Nanobody variants against a Priestia contact-dependent growth inhibition immunity protein

The target was a contact-dependent growth inhibition system immunity protein from Priestia.

Target sequence: MLEGKFERLRNFLLAYFNQDMESPEGALQEYIEENSEGAISTTLAQINTFLHEDLTEQVKEQFIEDNCDLYFPALELTPVEWLKQVQAELKSTLG

Starting nanobody, numbered sequentially along the chain: QVQLQESGGGLVQAGGSLRLSCAASGRGFSSYVMGWFRQAPGKEREFVTAINSDGDRTNYADSVKGRFTISRDNAKNTAYLQMNSLKPEDTAVYYCAGKLFSVRMSVENVLYWGQGTQVTVSS

Computed backbone of the complex, before any changes:
């Protein structure tokens, strides 16, 4: 099941991108500050696996929307495009 | 689909000033980190500056610090680059760029690019 296989990604989204977040930028910065490089690397690896999973884009986007309280049309991004930006930011952090 | 359109480029004498604008389409502008890159003929596109979504954090390349200022007006969906004390080595095509999250922009993490505007600084 997607949620079992991607439990780390699910928990990351639920913990940091919920309705209590101040902003998506602040939430991601908080994650980076609160977690070790090893923990971030593990989350990043799961994001990479998820983005390459042999699933339709619609299934991937529903998973992200189900676990993330962002309103993606206001960003003019799909959930998958947004998650790729998260991926890029985490990669830059692990330099 | 977000589109970025630069304007304000042109020919200016060394020591002069120029202000570039980057107009964004759509409603999501206020959530984006905005920035500027430049590319001189035969060179790779290089980072110039970035400003975060609410405007309180900036990042400048060393070559432009003290001379260039990035700003934004979220009500107008526009970012600006004020270029002062221009030098011939500032001659390039200037590209507006957008991404999410931090002001740590690189060519590899940019989400949206503008079409570019030419800046030519004559001696």
């Amino acid at each position: 099941m997607l949620e079992g296989k991607f439990e780390r990604l699910r928990n990351f989204l639920l913990a940091y991108f919920n309705q209590d977040m101040e902003s998506p930028e602040g939430a991601l910065q908080e994650y980076i500050e609160e977690n070790s490089e090893g923990a971030i690397s593990t989350t990043l690896a799961q994001i990479n696996t998820f983005l390459h999973e042999d699933l339709t884009e619609q299934v991937k986007e529903q998973f992200i929307e189900d676990n993330c309280d962002l309103y993606f049309p206001a960003l003019e991004l799909t959930p998958v495009e947004w998650l790729k930006q998260v991926q890029a930011e985490l990669k830059s952090t692990l330099g | 689909q977000v589109q970025l359109q630069e304007s304000g480029g042109g020919l200016v004498q060394a020591g002069g000033s120029l202000r570039l604008s980057c107009a964004a389409s759509g409603r999501g502008f206020s959530s984006y980190v905005m920035g500027w890159f430049r590319q001189a003929p035969g060179k790779e596109r290089e980072f110039v500056t970035a400003i975060n979504s609410d405007g309180d954090r900036t990042n400048y390349a060393d070559s432009v610090k003290g001379r260039f200022t990035i700003s934004r007006d979220n009500a107008k969906n526009t970012a600006y680059l004020q270029m002062n004390s221009l030098k011939p080595e500032d001659t390039a095509v200037y590209y507006c760029a957008g991404k999410l999250f931090s002001v740590r922009m690189s060519v590899e993490n940019v989400l949206y690019w503008g079409q570019g505007t030419q800046v030519t600084v004559s001696s």

The structures and binding effects described here may be plausible, but all were computed and none was measured.

Variant 1. N109D changed a CDR3 residue of the binder whose backbone formed a hydrogen bond with the target's Q85. Predicted affinity after the replacement turned out higher than that of the starting design. The aspartate kept the same backbone bond, so the contacts did not explain the gain. This variant became the current lead.

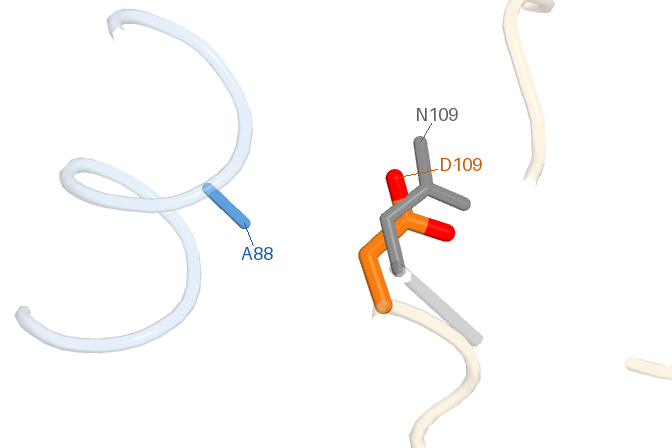
N109D beside target A88, with the old side chain in gray, the new one in orange and target residues in blue. Dashes in these pictures mark polar contacts in a single prediction; the text goes by what most predictions agree on, which may be fewer bonds.

Variant 2. L111P replaced a CDR3 leucine that lay against the target's L77 and Q85. The predicted effect was strongly unfavorable for binding, and the replacement was dropped. The complex could not be modelled reliably. Proline restricts the backbone and lacks an amide hydrogen, so it may have distorted the end of the loop.

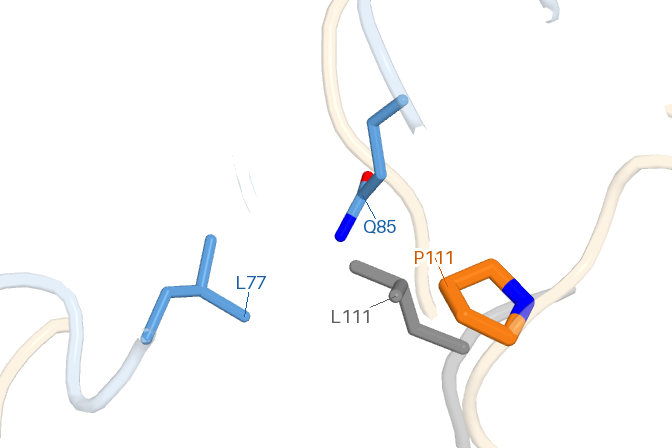
L111P with target L77 and Q85.

Variant 3. S102Y put an aromatic ring where a CDR3 serine had hydrogen-bonded to the target's E89. The replacement severely compromised predicted affinity and was not kept. No dependable binding arrangement emerged. Tyrosine also has a hydroxyl, but holds it much farther from the backbone, and the ring probably did not fit so close to the target helix.

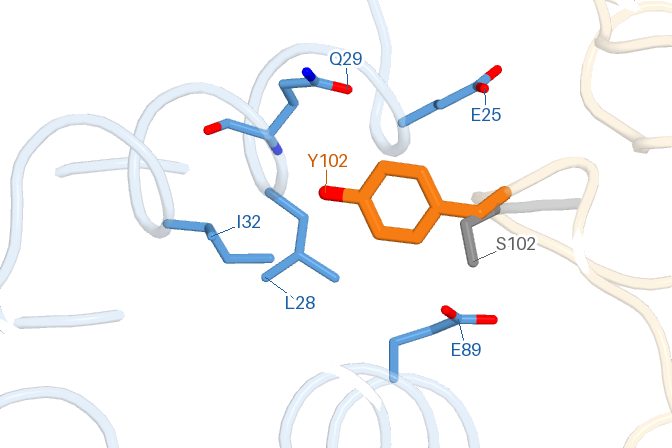
S102Y with target E25, L28, Q29, I32 and E89.

Variant 4. R104T shortened a CDR3 arginine that, in the current lead, donated a hydrogen bond to the target's S92. Given this replacement, the binder was predicted to bind far worse, so the arginine stayed. The variant's placement on the target was uncertain. Threonine presumably lacked the reach for S92, and it also removed a positive charge near the target's acidic E89.

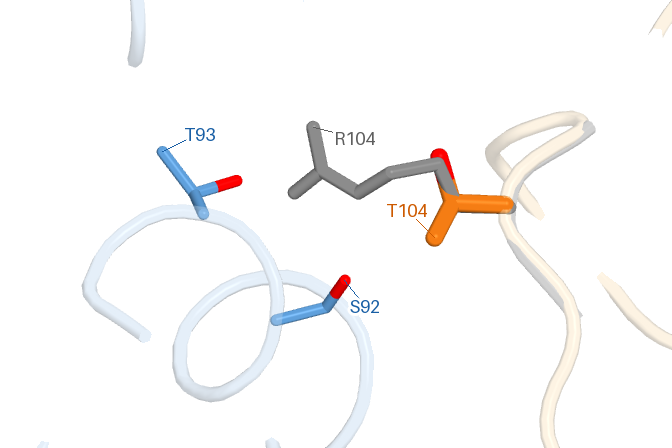
R104T overlaid on the earlier design's pose, with target S92 and T93.

Variant 5. F101M+R104F+Y112I altered three CDR3 residues. Binder F101 nestled among the target's P24, E25, L28, W82, Q85, V86 and E89, while R104 bonded to target S92. Binder Y112 hydrogen-bonded to the backbone of target E76 and rested on L77. Here the replacements sharply lowered predicted binding, and none was kept. No trustworthy structure resulted. Two aromatic rings and two hydrogen-bonding side chains were lost at once, so no single replacement could be blamed.

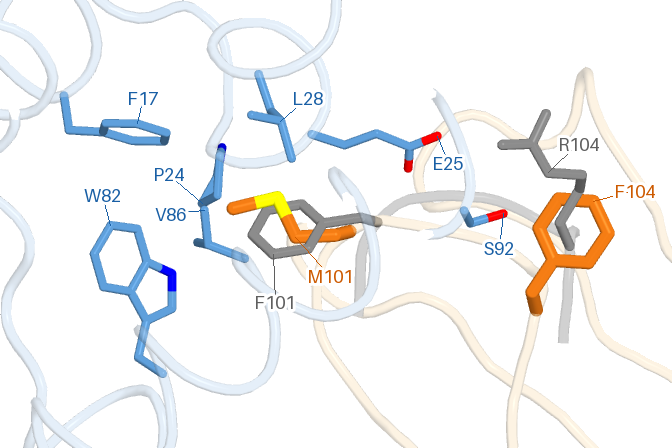
F101M+R104F with target F17, P24, E25, L28, W82, V86 and S92.

Variant 6. S102R exchanged the binder serine bonded to target E89 for a long, positively charged residue. Introducing it greatly lowered predicted affinity, and it was discarded. The model did not settle on a binding mode. Although arginine could in principle pair with glutamate, this result and S102Y together suggested that the position had room only for a small side chain.

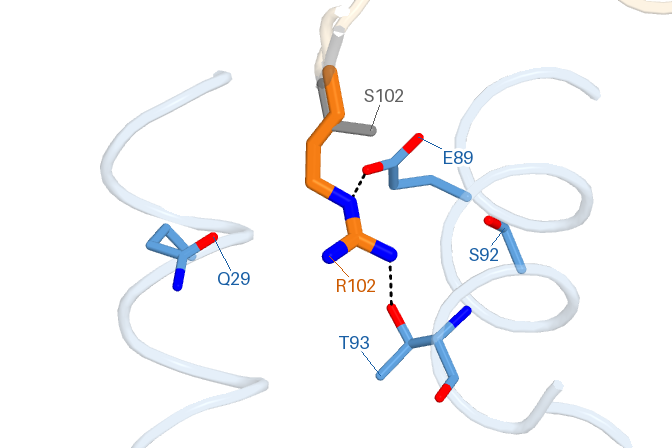
S102R with target Q29, E89, S92 and T93.

Variant 7. F101Y added a hydroxyl to the binder ring seated between the target's helices, among residues including L28, W82 and V86. Predicted affinity turned out far lower, and phenylalanine was retained. The complex could no longer be predicted with confidence. The pocket was probably too snug and too nonpolar at its base to accept the extra oxygen.

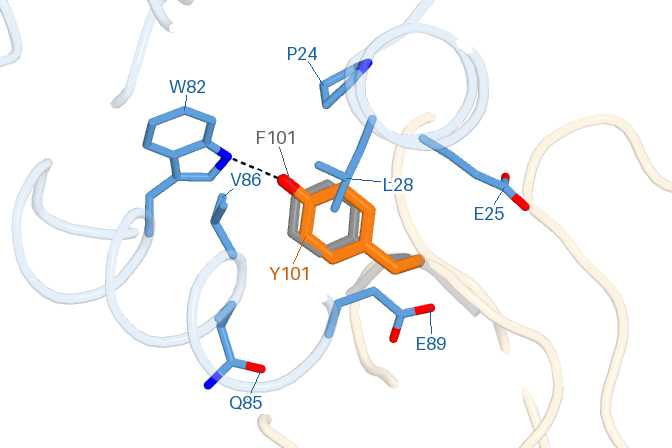
F101Y with target P24, E25, L28, W82, Q85, V86 and E89.

Variant 8. G26L+S31V+F101Q combined two CDR1 replacements with another change to the binder's pocket-filling ring. Binder G26 had only grazed target E76, and S31 had grazed target L75. The computed effect was highly unfavorable, and the set was rejected. No reliable docking was obtained. A polar glutamine in the hydrophobic pocket was a plausible cause, but the CDR1 replacements were not tested separately.

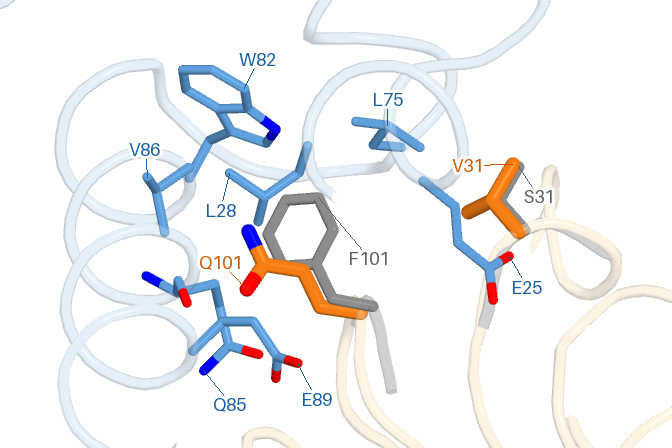
F101Q+S31V overlaid on the earlier design's pose, with target E25, L28, L75, W82, Q85, V86 and E89.

Variant 9. L111I swapped the binder leucine lying against target L77 and Q85 for its isomer. The replacement left predicted affinity about the same, and the current lead was unchanged. Isoleucine touched the same two residues, which suggested that the exact shape of this nonpolar side chain mattered little.

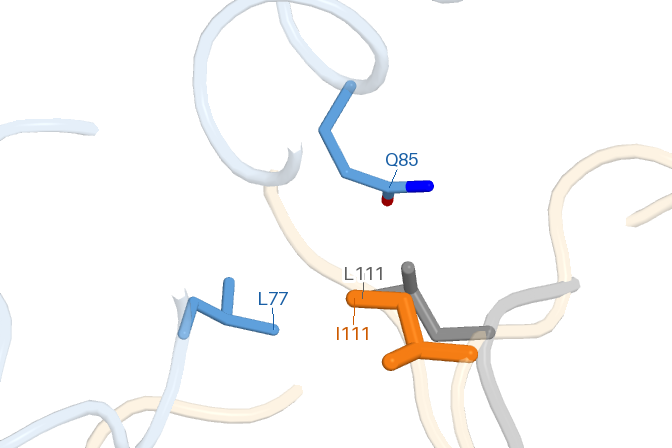
L111I with target L77 and Q85.

Variant 10. G28S gave a side chain to a CDR1 glycine that made only slight contact with the target's A74. With it, the binder was predicted to bind far better, and the variant became the current lead. The serine sat against target L75 and E76, hydrogen-bonded to the L75 backbone, and bonded to E76 through both its side chain and its backbone. Binder Q1 lost a backbone bond to E76 and binder R27 lost its packing there. The new bonds apparently outweighed these losses, with a small hydroxyl well suited to the exposed polar groups at the start of this target loop.

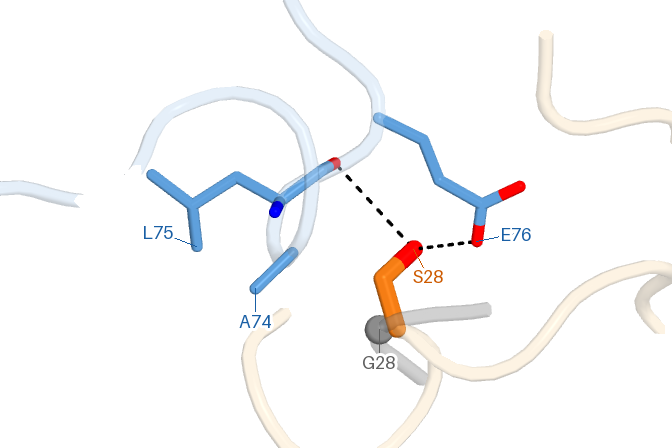
G28S with target A74, L75 and E76.

Variant 11. L111A trimmed the binder leucine that contacted target L77 and Q85 to a methyl group. Here predicted binding held roughly steady, and the replacement was not adopted at this step. Alanine only brushed those two residues. Binder Y32 gained contact with target L77, while binder F101 lost contact with target W82. The new Y32 contact may have made up for the missing leucine.

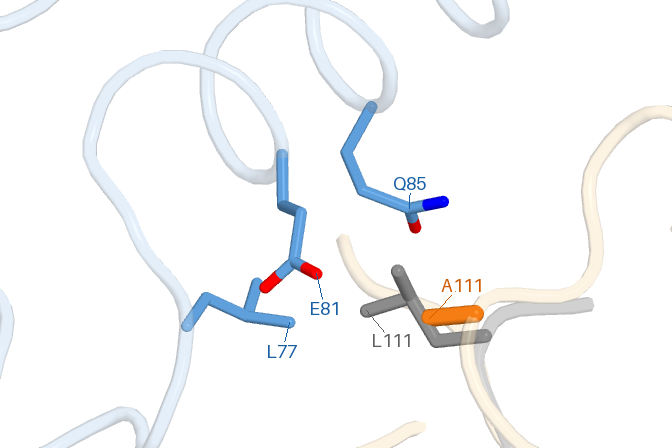
L111A with target L77, E81 and Q85.

Variant 12. S106T+D109Y+L111N changed three CDR3 positions. Binder S106 had no stable target contact, D109 bonded through its backbone to target Q85, and L111 lay against target L77 and Q85. Introducing the set lowered predicted affinity by a large margin, and it was dropped. T106 still made no lasting contact. Y109 leaned on target A88 and K91 but lost the Q85 bond, and N111 touched Q85 but not L77. The lost bond or the polar residue beside L77 could each have contributed.

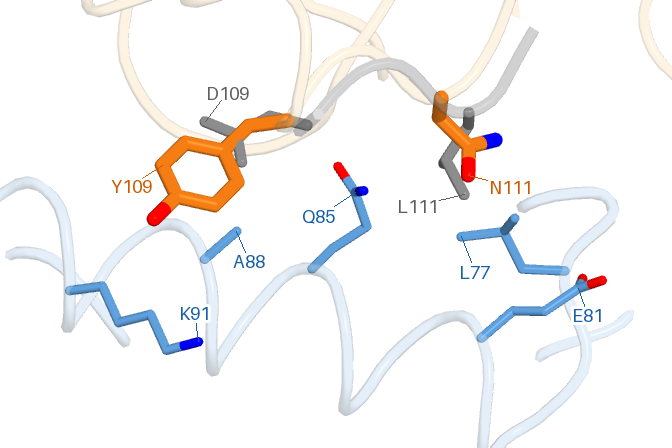
D109Y+L111N with target L77, E81, Q85, A88 and K91.

Variant 13. D54S+S106R+L111A changed two binder residues without stable target contacts, D54 in CDR2 and S106 in CDR3, along with the leucine next to target L77 and Q85. Predicted affinity turned out higher, and all three replacements passed into the current lead. S54 still made no lasting contact, R106 grazed target S92, and A111 only brushed L77 and Q85. Binder Y32 again reached target L77, and binder S102 gained a backbone bond to target E89. Since L111A alone had been neutral, the gain probably involved the other replacements. Both made the binder more positive, which may have suited this acidic target, but neither was tested alone.

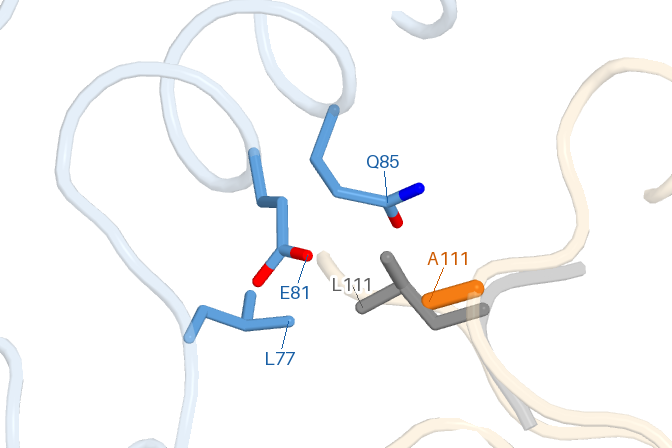
L111A with target L77, E81 and Q85.

Variant 14. S28G+R106S+A111L restored three starting residues. Binder S28 had been hydrogen-bonded to target E76 and in contact with L75, while R106 lightly touched target S92 and A111 lightly touched target L77 and Q85. The predicted effect was strongly unfavorable, and the current lead stood. G28 merely grazed target A74, S106 made no stable contact, and L111 regained its packing. Binder Q1 and R27 recovered their contacts with target E76, and binder S53 bonded to target E25. However, the binder's Y32, S102 and D109 lost contacts with target L77, E89 and A88, respectively. Given variant 10, removing S28 probably accounted for much of the decline.

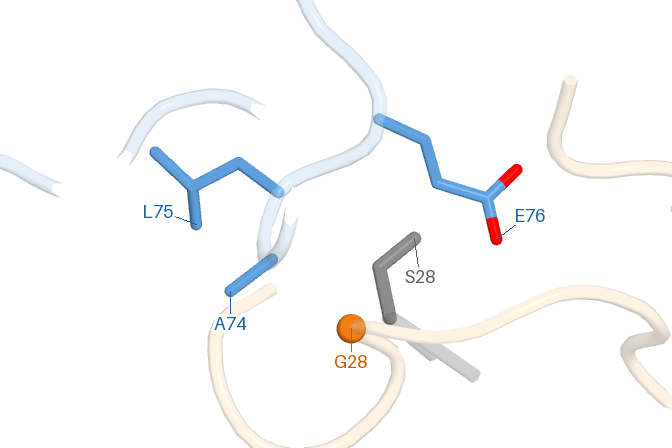
S28G with target A74, L75 and E76.

Variant 15. S102W placed tryptophan where the binder's serine now held target E89 through both backbone and side chain. The replacement badly compromised predicted affinity and was rejected. No credible complex was modelled. As with tyrosine and arginine, crowding and loss of the short hydroxyl bond were the likely reasons.

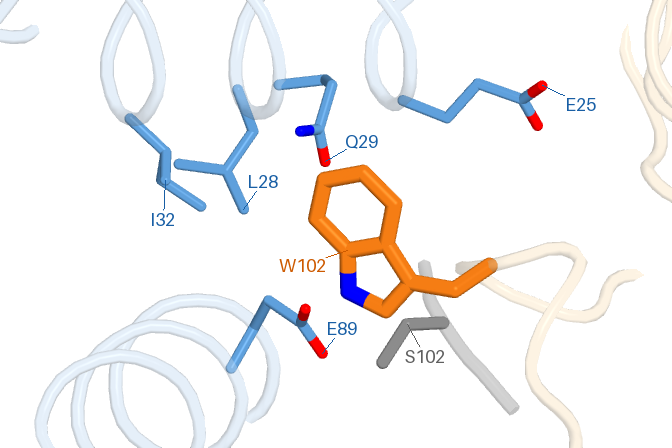
S102W with target E25, L28, Q29, I32 and E89.

Variant 16. Y112T shortened the CDR3 tyrosine that bonded to the backbone of target E76 and rested on L77. Given this replacement, the binder was expected to bind worse, so tyrosine stayed. Threonine made no stable contact with the target. Binder V2, in the framework, also lost contact with target E76, as did binder Y32 with target L77. The ring seemed both to carry its hydroxyl out to the target loop and to support neighboring contacts.

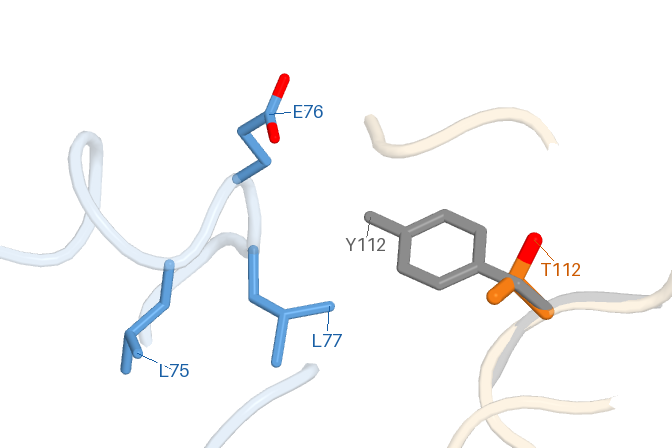
Y112T with target L75, E76 and L77.

Variant 17. A111T introduced a hydroxyl where the binder's alanine had just brushed target L77 and Q85. Here the replacement lowered predicted binding sharply and was not kept. Threonine formed a hydrogen bond with target Q85, and binder S53 gained one with target E25, but binder Y32 and Y112 both lost contact with target L77. Isoleucine, which is similarly branched, had been tolerated in an earlier lead, so polarity was a likelier problem than shape. The added bonds apparently did not repay the lost hydrophobic packing.

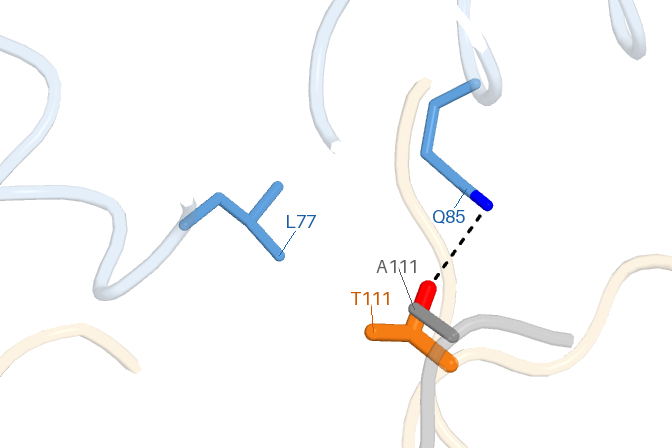
A111T with target L77 and Q85.

Variant 18. S28F+S31R+D109V changed the binder serine bonded to target E76, a second CDR1 serine that skimmed target E25 and L75, and the aspartate contacting target Q85 and A88. Introducing the set greatly lowered predicted affinity, and the current lead was retained. F28 made only glancing contacts with target A74, L75 and E76, without hydrogen bonds. R31 lay against target L75, and V109 preserved both the Q85 backbone bond and the A88 contact. Loss of the S28 bonds was the most evident explanation, though the replacements were not separated.

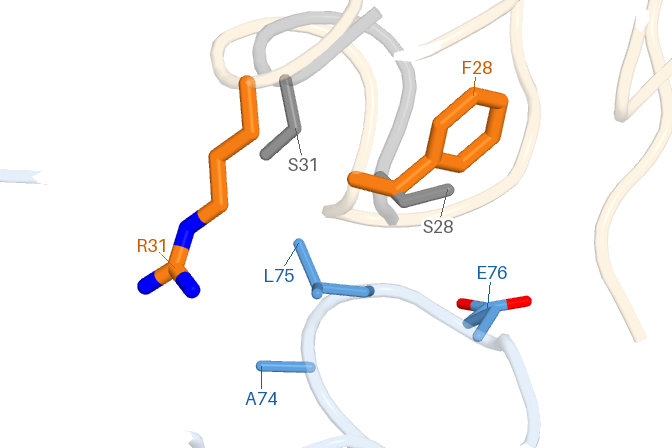
S28F+S31R with target A74, L75 and E76.

The best design overall was variant 13, carrying G28S+D54S+S106R+N109D+L111A. It was predicted to bind far better than the starting nanobody, and its interface was modelled with confidence.

Final sequence: QVQLQESGGGLVQAGGSLRLSCAASGRSFSSYVMGWFRQAPGKEREFVTAINSSGDRTNYADSVKGRFTISRDNAKNTAYLQMNSLKPEDTAVYYCAGKLFSVRMRVEDVAYWGQGTQVTVSS

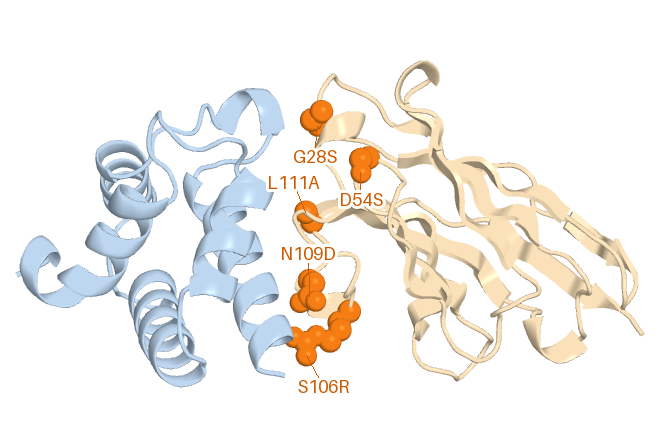
The whole final complex, with the target in pale blue, the binder in pale orange and side chains that differ from the start as orange spheres.

On the target's helices, the predictions favored phenylalanine at binder position 101, set among target E25, L28, Q85, V86 and E89. Target E89 was best served by a small serine at binder position 102 and by salt bridges from binder K99 and R104, with the arginine also reaching target S92 and T93. Binder L100 and D109 held target Q85 through backbone bonds, and aspartate was preferred to asparagine at 109.

Along the target's L75 to L77 stretch, the predictions favored a small hydrogen-bonding serine at binder position 28 and tyrosine at 112. These worked alongside binder V2 and R27 at target E76, and binder Y32 and L100 at target L77. Binder position 111 accepted leucine, isoleucine or alanine. The predictions argued against proline or polar residues at 111, bulk at 102, even one added hydroxyl at 101, and shortening the side chain at 104 or 112 to threonine.